The binder, an antibody Fv, covers a patch of a bacterial DUF3301 domain-containing protein that takes in the face and edge of a β-sheet, the loop leaving it and part of an adjacent helix. Structures and binding effects here are computational predictions, not experimental measurements.

Target sequence: MLNYIVFFLIVGLIWYWWNSISAYEIAYKKAKAACGRLELQFLDDTLDVIKFRLVRHPHGYMQISRVYEFEFSSDGNSRYKGYVTLHGQKYEHIDMDAYRIEEKEV

Starting design: VH: QVQLQQSGAEVKKPGSSVKVSCKASGGTFSSYAISWVRQAPGQGLEWMGGIIVIIDKINYAQKFQGRVTITADESTSTAYMELSSLRSEDTAVYYCAQRASEYDGLKYWGKGTLVTVSS VL: SYVLTQPPSASGTPGQRVAISCSGSNSYIGKEPIHWYQQLPGAAPKLLIYSNSNRASGVPDRFSGSNSGTSASLAISRLQSEDEADYYCAAYILLFSSWVFGGGTKVTVL

Co-folded model of the target and the binder:
Amino acid sequence: MLNYIVFFLIVGLIWYWWNSISAYEIAYKKAKAACGRLELQFLDDTLDVIKFRLVRHPHGYMQISRVYEFEFSSDGNSRYKGYVTLHGQKYEHIDMDAYRIEEKEV
Amino acid sequence: QVQLQQSGAEVKKPGSSVKVSCKASGGTFSSYAISWVRQAPGQGLEWMGGIIVIIDKINYAQKFQGRVTITADESTSTAYMELSSLRSEDTAVYYCAQRASEYDGLKYWGKGTLVTVSS
Amino acid sequence: SYVLTQPPSASGTPGQRVAISCSGSNSYIGKEPIHWYQQLPGAAPKLLIYSNSNRASGVPDRFSGSNSGTSASLAISRLQSEDEADYYCAAYILLFSSWVFGGGTKVTVL
């Protein structure tokens, strides 16, 4: 009995780890592409999950909602934050918090 | 398919406030970025502000900073926009609209809520 | 700048091609995808073209969009009387999490 419980826990952890790597890669590609399009420096080592939620898909099953935070720079010295939202492995949106850039440019 | 149902038309006096609701259905509300756009009679579209629900990030257009308050209630799948210190030039149709991705534009629109400000 | 500039009006006869320009001057605005909205009299805006050139579901193929980097264009080929409406370009400015709309172009079918 205990061996079956431990086995299924290990299988579940391996599956979770693999899905997390896939989600990270999607988030990484989206963040890098957005920074490239805007001619901003994406800071490669800064992508990290900051929010993790279990949400119900409209079809009734549960899926993992993740928000990744990343950092970027406009001039190589300033750091600003951006966010990529995924539900499961589906990209939903990317957003940036560049309030200080807007203030300086005005 | 996402549907956005807005509250009904309102008539307000100058100096008061109005709170327009926008109830979303047909999707995962936490994944929504909801924007508020107004249109005065005979005028163009004017973005007022928006909310990114999952991170509770709210942005306001500079013109409305200090007068507008945008909130969302995930339990009811409803976003709200409150505009205070109303003036006659705030008479407009107020739309809510939903962005699923920065590449998809404002894909779904409510029917609009007419707010009339008159003395 | 956060301004998208459109001509205030455009006109054509049925069957002609009408093009509407949308320009911005700021490097951030010029790099953002441009979307196009049609607003029929008395109606909410309707998404026509998203991400520069993609037609929204149900939009006839006579509507097309393009973007040259600092200027976008909406083209209406085989103009029909039902195309008489206001047309808006818009961009989502990612750095500031905000939308910008052009002033709108009233298309008249003569």
């Amino acid at each position: 009995m205990l061996n079956y419980i431990v086995f299924f826990l290990i299988v579940g952890l391996i599956w979770y780890w693999w899905n997390s790597i896939s989600a990270y890669e999607i988030a990484y590609k989206k963040a890098k592409a957005a920074c490239g399009r805007l001619e901003l420096q994406f800071l490669d080592d800064t992508l990290d999950v900051i929010k993790f939620r279990l949400v119900r898909h409209p079809h009734g099953y549960m899926q993992i909602s993740r928000v990744y935070e990343f950092e970027f720079s406009s001039d190589g010295n300033s750091r600003y934050k951006g966010y990529v939202t995924l539900h499961g492995q589906k990209y939903e949106h990317i957003d940036m918090d560049a309030y200080r850039i807007e203030e300086k440019e005005v | 398919q996402v549907q956005l149902q807005q509250s009904g038309a309102e008539v307000k006096k100058p100096g008061s406030s109005v709170k327009v609701s926008c109830k979303a259905s047909g999707g995962t509300f936490s994944s929504y970025a909801i924007s508020w756009v107004r249109q005065a009679p005979g005028q163009g579209l004017e973005w007022m502000g928006g909310i990114i629900v999952i991170i509770d990030k709210i942005n306001y257009a500079q013109k409305f900073q200090g007068r507008v308050t945008i909130t969302a209630d995930e339990s009811t799948s409803t976003a709200y926009m409150e505009l205070s210190s109303l003036r006659s030039e705030d008479t407009a149709v107020y739309y809510c609209a939903q962005r699923a991705s920065e590449y998809d534009g404002l894909k779904y629109w409510g029917k609009g809520t007419l707010v009339t400000v008159s003395s | 700048s956060y301004v998208l500039t459109q001509p205030p009006s455009a006109s054509g006869t049925p069957g002609q091609r009408v093009a509407i320009s949308c320009s911005g001057s700021n490097s951030y605005i010029g790099k953002e995808p441009i979307h196009w909205y049609q607003q029929l009299p008395g109606a909410a805006p309707k998404l026509l073209i998203y991400s520069n050139s993609n037609r929204a579901s149900g939009v006839p193929d006579r509507f097309s969009g393009s973007n040259s980097g600092t200027s976008a264009s909406l083209a209406i080929s085989r103009l029909q009387s039902e195309d008489e409406a206001d047309y808006y370009c818009a961009a989502y400015i990612l750095l500031f999490s905000s939308w910008v709309f052009g002033g709108g172009t009233k298309v008249t079918v003569l």

Numbering is sequential along each chain. Binder residues are marked HC (heavy chain) or LC (light chain); unmarked residues belong to the target. Initially, the HC lies on the sheet around Val67, Tyr83 and His87, forming salt bridges from HC Glu74 to Arg53 and from HC Arg99 to Asp95. The LC meets the helix at Arg37 and Leu38 and follows the segment from Ile94 to Ala98.

Our model suggests that candidate 1, LC p.Phe96Leu, leaves recognition of the target about the same. This CDR-L3 phenylalanine rests against Ala98 and Glu102, whereas leucine finds no lasting partner. Contacts around Asp95 also rearrange. The ring appears dispensable, and the starting design is retained.

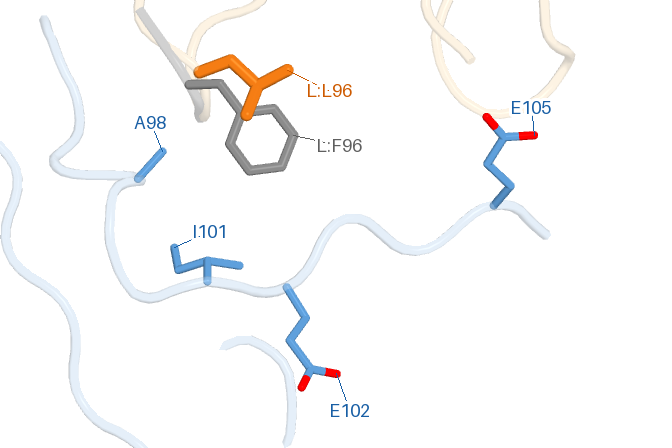
LC p.Phe96Leu near Ala98 and Glu102, with the old side chain gray, the new one orange and target residues blue. Only one of the repeated predictions is pictured each time, with dashes for its possible hydrogen bonds; the description keeps to bonds found in a majority of the models.

Swapped into the best design so far, HC p.Ile54Arg and p.Ser101Phe with LC p.Leu94Met and p.Phe96Leu (candidate 2) greatly impair predicted binding. No reliable complex emerges. HC Ile54 normally lies on Val67 and Thr85, and an arginine there might be repelled by nearby Lys51 and Arg53, although its effect is not isolated.

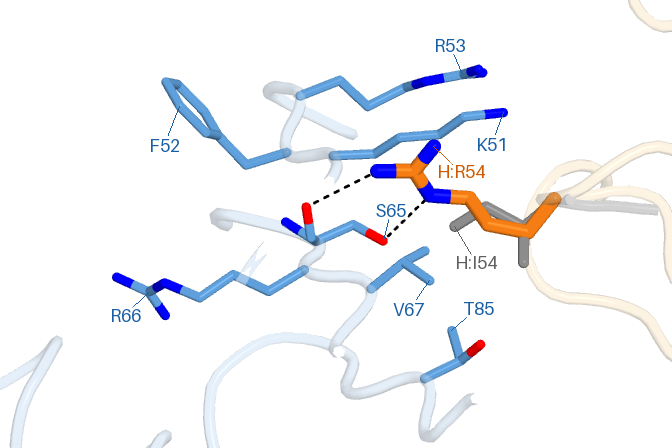
HC p.Ile54Arg with Lys51, Arg53, Val67 and Thr85.

Computed for candidate 3, LC p.Glu32Tyr: much weaker binding. The CDR-L1 glutamate forms a salt bridge with Arg37 on the helix. Tyrosine is bulkier and uncharged, which may explain why the binder can no longer be placed with confidence.

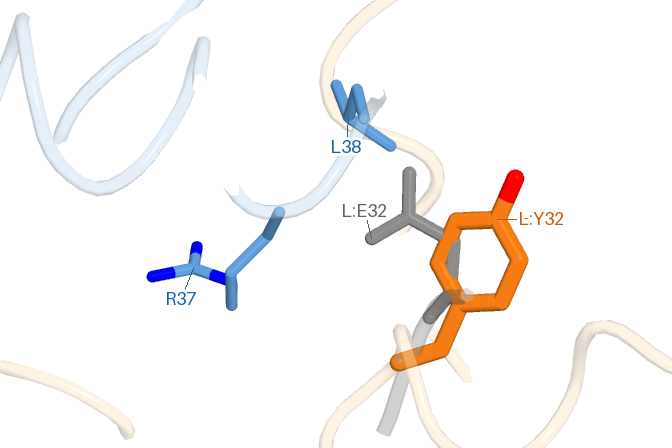
LC p.Glu32Tyr with Arg37 and Leu38.

In the LC p.Ser97Asp variant, candidate 4, the predicted hold on the target is far weaker. The CDR-L3 serine hydrogen-bonds to the Met96 backbone. The new binding mode is uncertain, but aspartate probably cannot donate that bond and would bring negative charge close to Asp95 and Asp97.

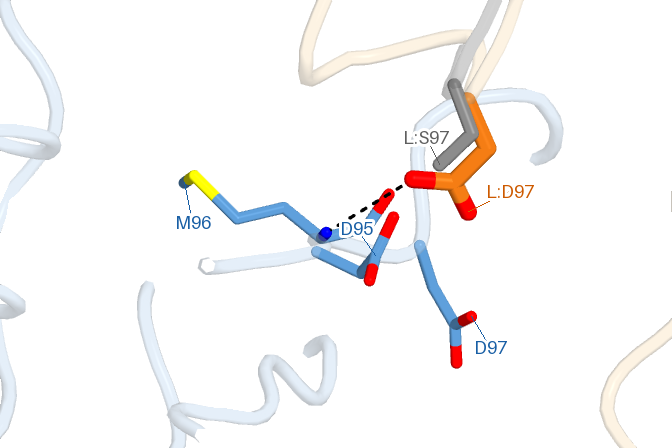
LC p.Ser97Asp with Asp95, Met96 and Asp97.

Once HC p.Ser31Ala, p.Ile55Val and p.Tyr103Leu and LC p.Phe96Tyr are introduced (candidate 5), the modelled interaction weakens sharply and has no dependable geometry. HC Ser31 normally touches His87 and Glu92, and HC Ile55 covers Val67 and Tyr83. Trimming both could loosen the fit on the sheet, but no single mutation can be blamed.

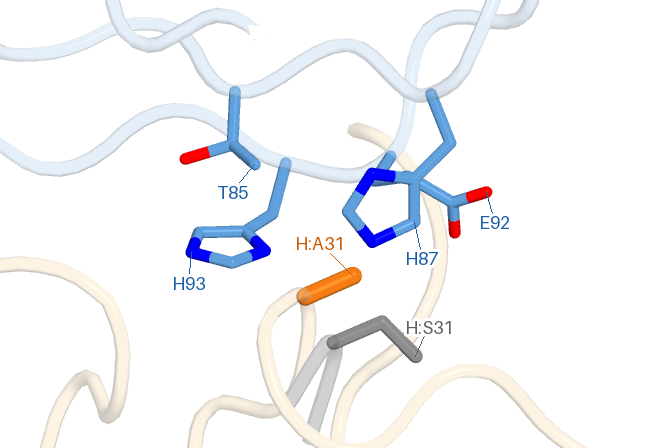
HC p.Ser31Ala with Thr85, His87, Glu92 and His93.

Per the model, binding after LC p.Tyr92Thr (candidate 6) falls far below that of the best design so far. This CDR-L3 tyrosine hydrogen-bonds to Asp95. Threonine keeps a hydroxyl but is probably too short to reach, and the complex becomes poorly defined.

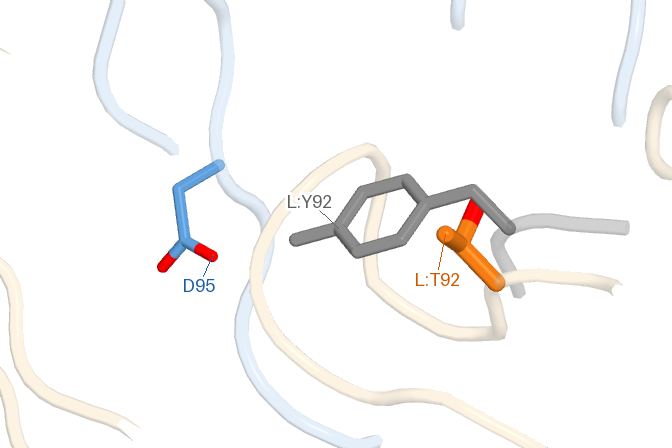
LC p.Tyr92Thr with Asp95.

Our model suggests that candidate 7, HC p.Ile54Asp, has little effect on recognition. This CDR-H2 position keeps its backbone hydrogen bond to Lys51 and its contact with Thr85, while exchanging Val67 for a hydrogen bond to His93. HC Ser31 loses its own bond to His93. Polar gains seem to balance the losses, and the mutation is not kept.

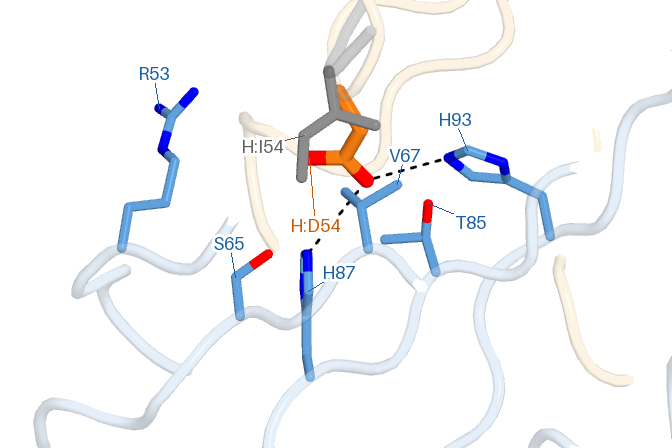
HC p.Ile54Asp with Val67, Thr85 and His93.

Swapped into the best design so far, HC p.Ile54Val and p.Glu102Asp with LC p.Tyr92Phe and p.Phe96Asn (candidate 8) impair predicted binding. The binder's placement is unreliable. Phenylalanine lacks the hydroxyl that LC Tyr92 offers Asp95, a plausible cause that cannot be separated from the other mutations.

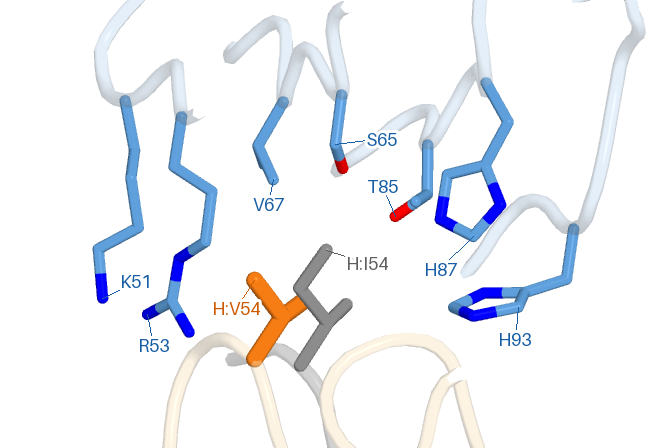
HC p.Ile54Val with Lys51, Val67 and Thr85.

Computed for candidate 9, LC p.Leu95Thr: weaker binding. The CDR-L3 leucine nestles among Leu38, Phe72, Met96 and Ala98, and its backbone pairs with that of Ala98. A shorter, polar threonine would probably fill this hydrophobic site poorly, though no trustworthy structure is obtained.

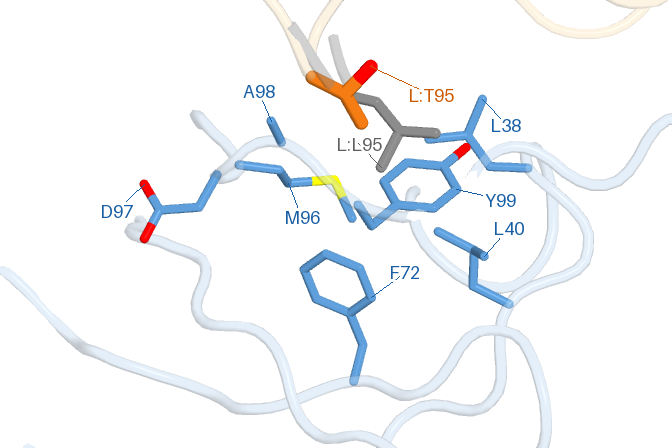
LC p.Leu95Thr with Leu38, Phe72, Met96 and Ala98.

In the LC p.Glu32Pro variant, candidate 10, the modelled hold is much weaker, and the orientation on the target is unresolved. Proline may distort the loop, but like tyrosine it also removes the charge facing Arg37, suggesting that the salt bridge itself matters.

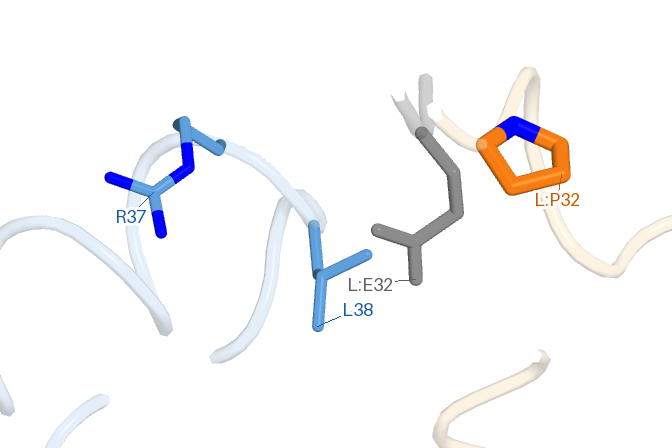
LC p.Glu32Pro with Arg37 and Leu38.

Once HC p.Ser31Val is introduced (candidate 11), the predicted interaction strengthens. In CDR-H1, valine preserves the serine's contacts with His87 and Glu92 and its backbone bond to His93, and also reaches Thr85. Nearby, HC Thr28 gains a hydrogen bond to His87 and HC Ala33 settles against His93. The branched, nonpolar side chain seems to fit the sheet more snugly. This becomes the best design so far.

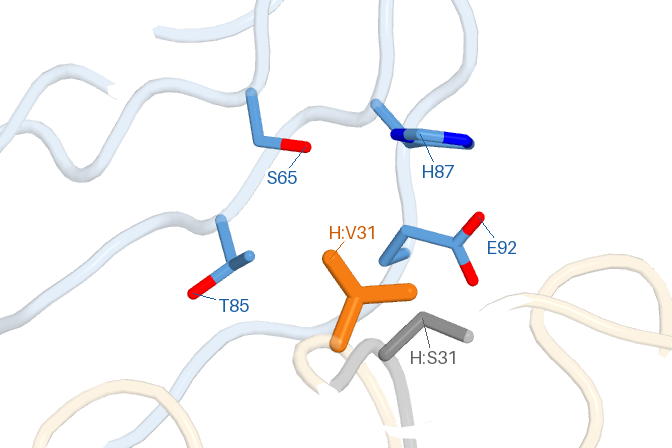
HC p.Ser31Val with Thr85, His87 and Glu92.

Per the model, binding after HC p.Thr28Ser with LC p.Tyr92Trp, p.Leu94Ile and p.Leu95Thr (candidate 12) drops steeply. The binder shifts on the target. LC Trp92 bonds to the Ile94 backbone instead of Asp95, LC Ile94 loses Leu38 and Asp95, and LC Thr95 loses the backbone pairing with Ala98. HC Ser28 trades His87 for the Arg56 backbone. Disruption of CDR-L3 is a likely contributor, consistent with candidates 6 and 9.

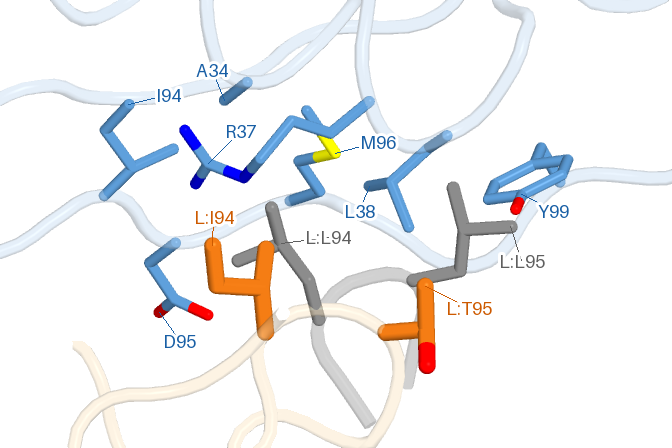
LC p.Leu94Ile and p.Leu95Thr with Leu38, Ile94, Asp95 and Met96.

Our model suggests that candidate 13, HC p.Val31Ser, p.Ile54Asp and p.Ser101Asp with LC p.Phe96Leu, hinders recognition. HC Ser31 gives up Thr85 and the bond to His93, while HC Asp101 loses the serine's hydrogen bond to Lys90 and contact with Glu92. HC Asp54 bonds to His87 and His93, and LC Leu96 only grazes Ala98. Those two mutations were each neutral in the starting design, so the reversion or the new charge near Glu92 is more suspect.

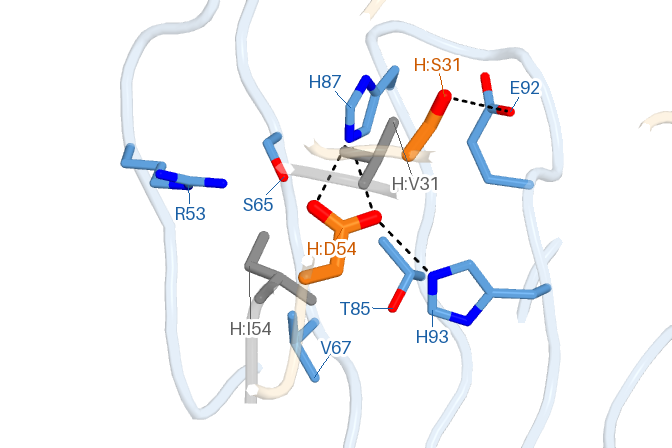
HC p.Ile54Asp and p.Val31Ser with Thr85, His87, Glu92 and His93.

Swapped into the best design so far, HC p.Thr28Ser with LC p.Asn52Asp, p.Leu94Met and p.Trp99Tyr (candidate 14) boost predicted binding. LC Met94 keeps the leucine's packing against Leu38, Ile94 and Met96, drops Asp95 and adds a backbone hydrogen bond with Met96. Its flexibility may help the backbones align. HC Ser28 loses His87, and LC positions 52 and 99 make no persistent target contact before or after. HC Val31 loses Thr85, Glu92 and its bond to His93, while HC Ala100 gains a backbone bond to His93 and HC Ser30 bonds to Arg53. Credit cannot be divided, and all four mutations are carried forward.

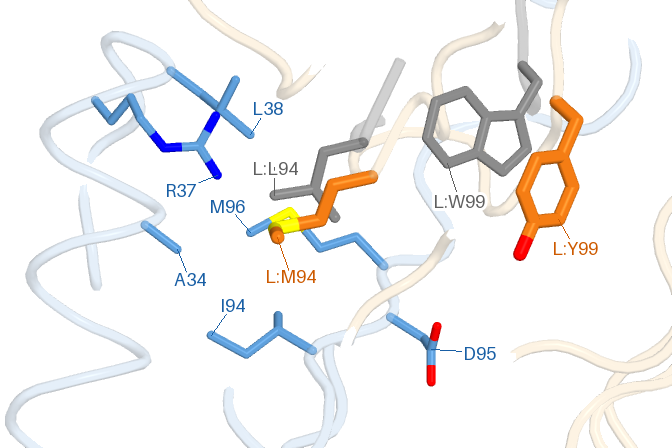
LC p.Leu94Met and p.Trp99Tyr with Leu38, Ile94, Asp95 and Met96.

Computed for candidate 15, HC p.Ile52Phe with LC p.Tyr92Arg, p.Phe96Leu and p.Ser97Tyr: far weaker binding. No convincing arrangement is found. HC Ile52 and LC Tyr92 both meet Asp95, and LC Ser97 bonds to the adjacent Met96. Arginine could in principle pair with Asp95, but the added rings may crowd this closely fitted region.

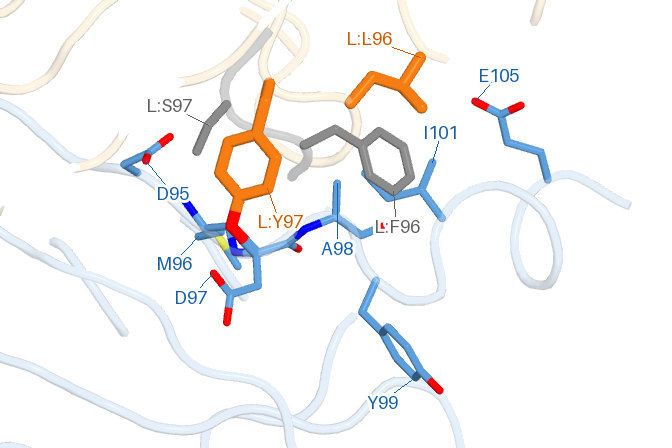
LC p.Ser97Tyr and p.Phe96Leu with Asp95, Met96 and Ala98.

In candidate 16, the variant with HC p.Ser30Thr and p.Ala100Met and LC p.Tyr92Leu and p.Leu95Phe, the expected hold is much weaker. Its structure is too uncertain to interpret. Leucine cannot replace the LC Tyr92 hydrogen bond to Asp95, and the other mutations add bulk against Arg53, His93 and Phe72; any could contribute.

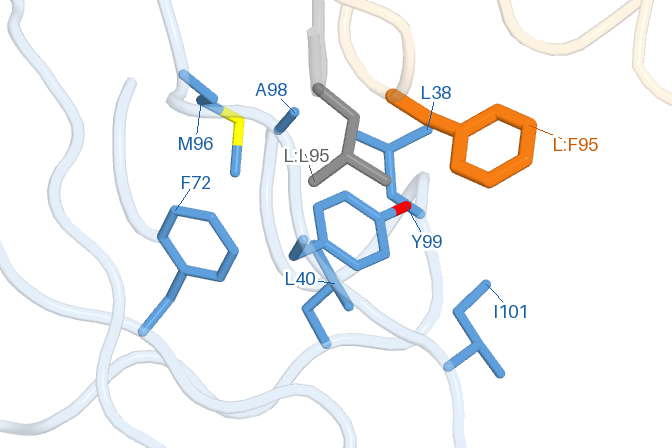
LC p.Leu95Phe with Leu38, Phe72, Met96 and Ala98.

Once HC p.Ile58Thr is introduced (candidate 17), the modelled interaction strengthens, and the mutation is kept. Neither residue at this CDR-H2 position stays in contact with the target. HC Ile54 and HC Ile55 now pack against Lys51, and HC Ser28 against Val55. Meanwhile, the hydrogen bonds from HC Ser30 to Arg53 and from HC Ile54 to Lys51 disappear, as does the contact of LC Met94 with Leu38. The loop may settle differently, but the contacts do not clearly explain the gain.

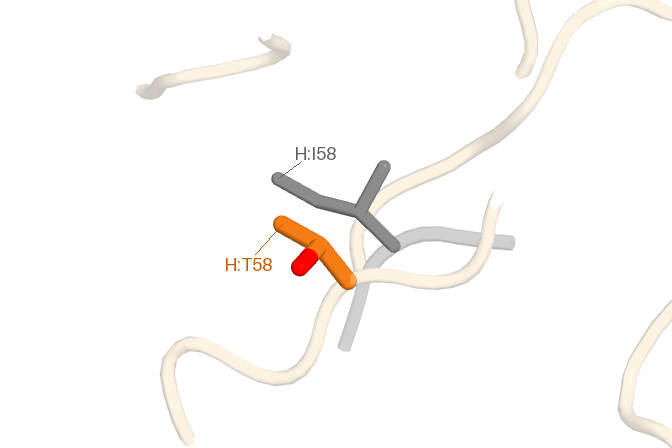
HC p.Ile58Thr, with no target residue near enough to be drawn.

Candidate 17 is the best design overall, carrying HC p.Thr28Ser, p.Ser31Val and p.Ile58Thr and LC p.Asn52Asp, p.Leu94Met and p.Trp99Tyr. It is predicted to bind far better than the starting design, although confidence in its interface is only moderate.

Final design: VH: QVQLQQSGAEVKKPGSSVKVSCKASGGSFSVYAISWVRQAPGQGLEWMGGIIVIIDKTNYAQKFQGRVTITADESTSTAYMELSSLRSEDTAVYYCAQRASEYDGLKYWGKGTLVTVSS VL: SYVLTQPPSASGTPGQRVAISCSGSNSYIGKEPIHWYQQLPGAAPKLLIYSDSNRASGVPDRFSGSNSGTSASLAISRLQSEDEADYYCAAYIMLFSSYVFGGGTKVTVL

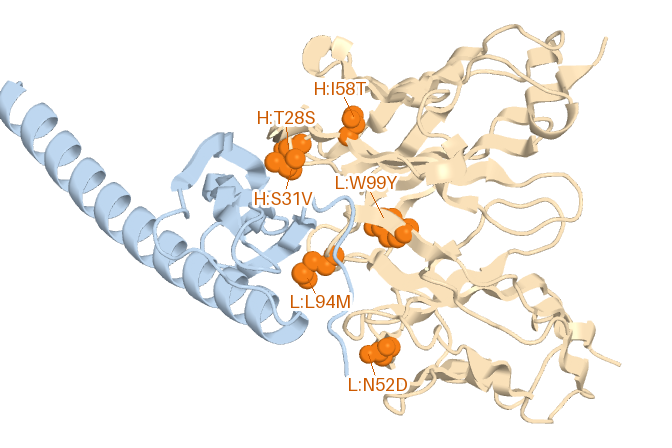
The final complex, with the target pale blue, the binder pale orange and side chains that differ from the start as orange spheres.

The predictions favor a binder that follows the target from His93 to Ala98 with backbone hydrogen bonds from CDR-H3 and CDR-L3. The positions that appear to carry the interface are LC Tyr92, a long hydrogen-bond donor for Asp95; LC Leu95, a hydrophobic side chain against Phe72 and Ala98; LC Ser97, a small donor for the Met96 backbone; and LC Glu32, an acid facing Arg37. The salt bridges of HC Arg99 and HC Glu74 are present in both the starting and final designs but are untested.

On the sheet, the predictions favor valine over serine at HC 31, beside His87, and retain HC Ile55 over Val67 and Tyr83. LC Met94 against Ile94 and Met96 is supported only in combination, and threonine at HC 58 seems to help indirectly. HC 54 tolerates aspartate, and LC 96 leucine. The changes to avoid are removing the charge opposite Arg37, shortening LC Tyr92, making LC 95 small and polar, and placing an acid at LC 97, near Asp95 and Asp97.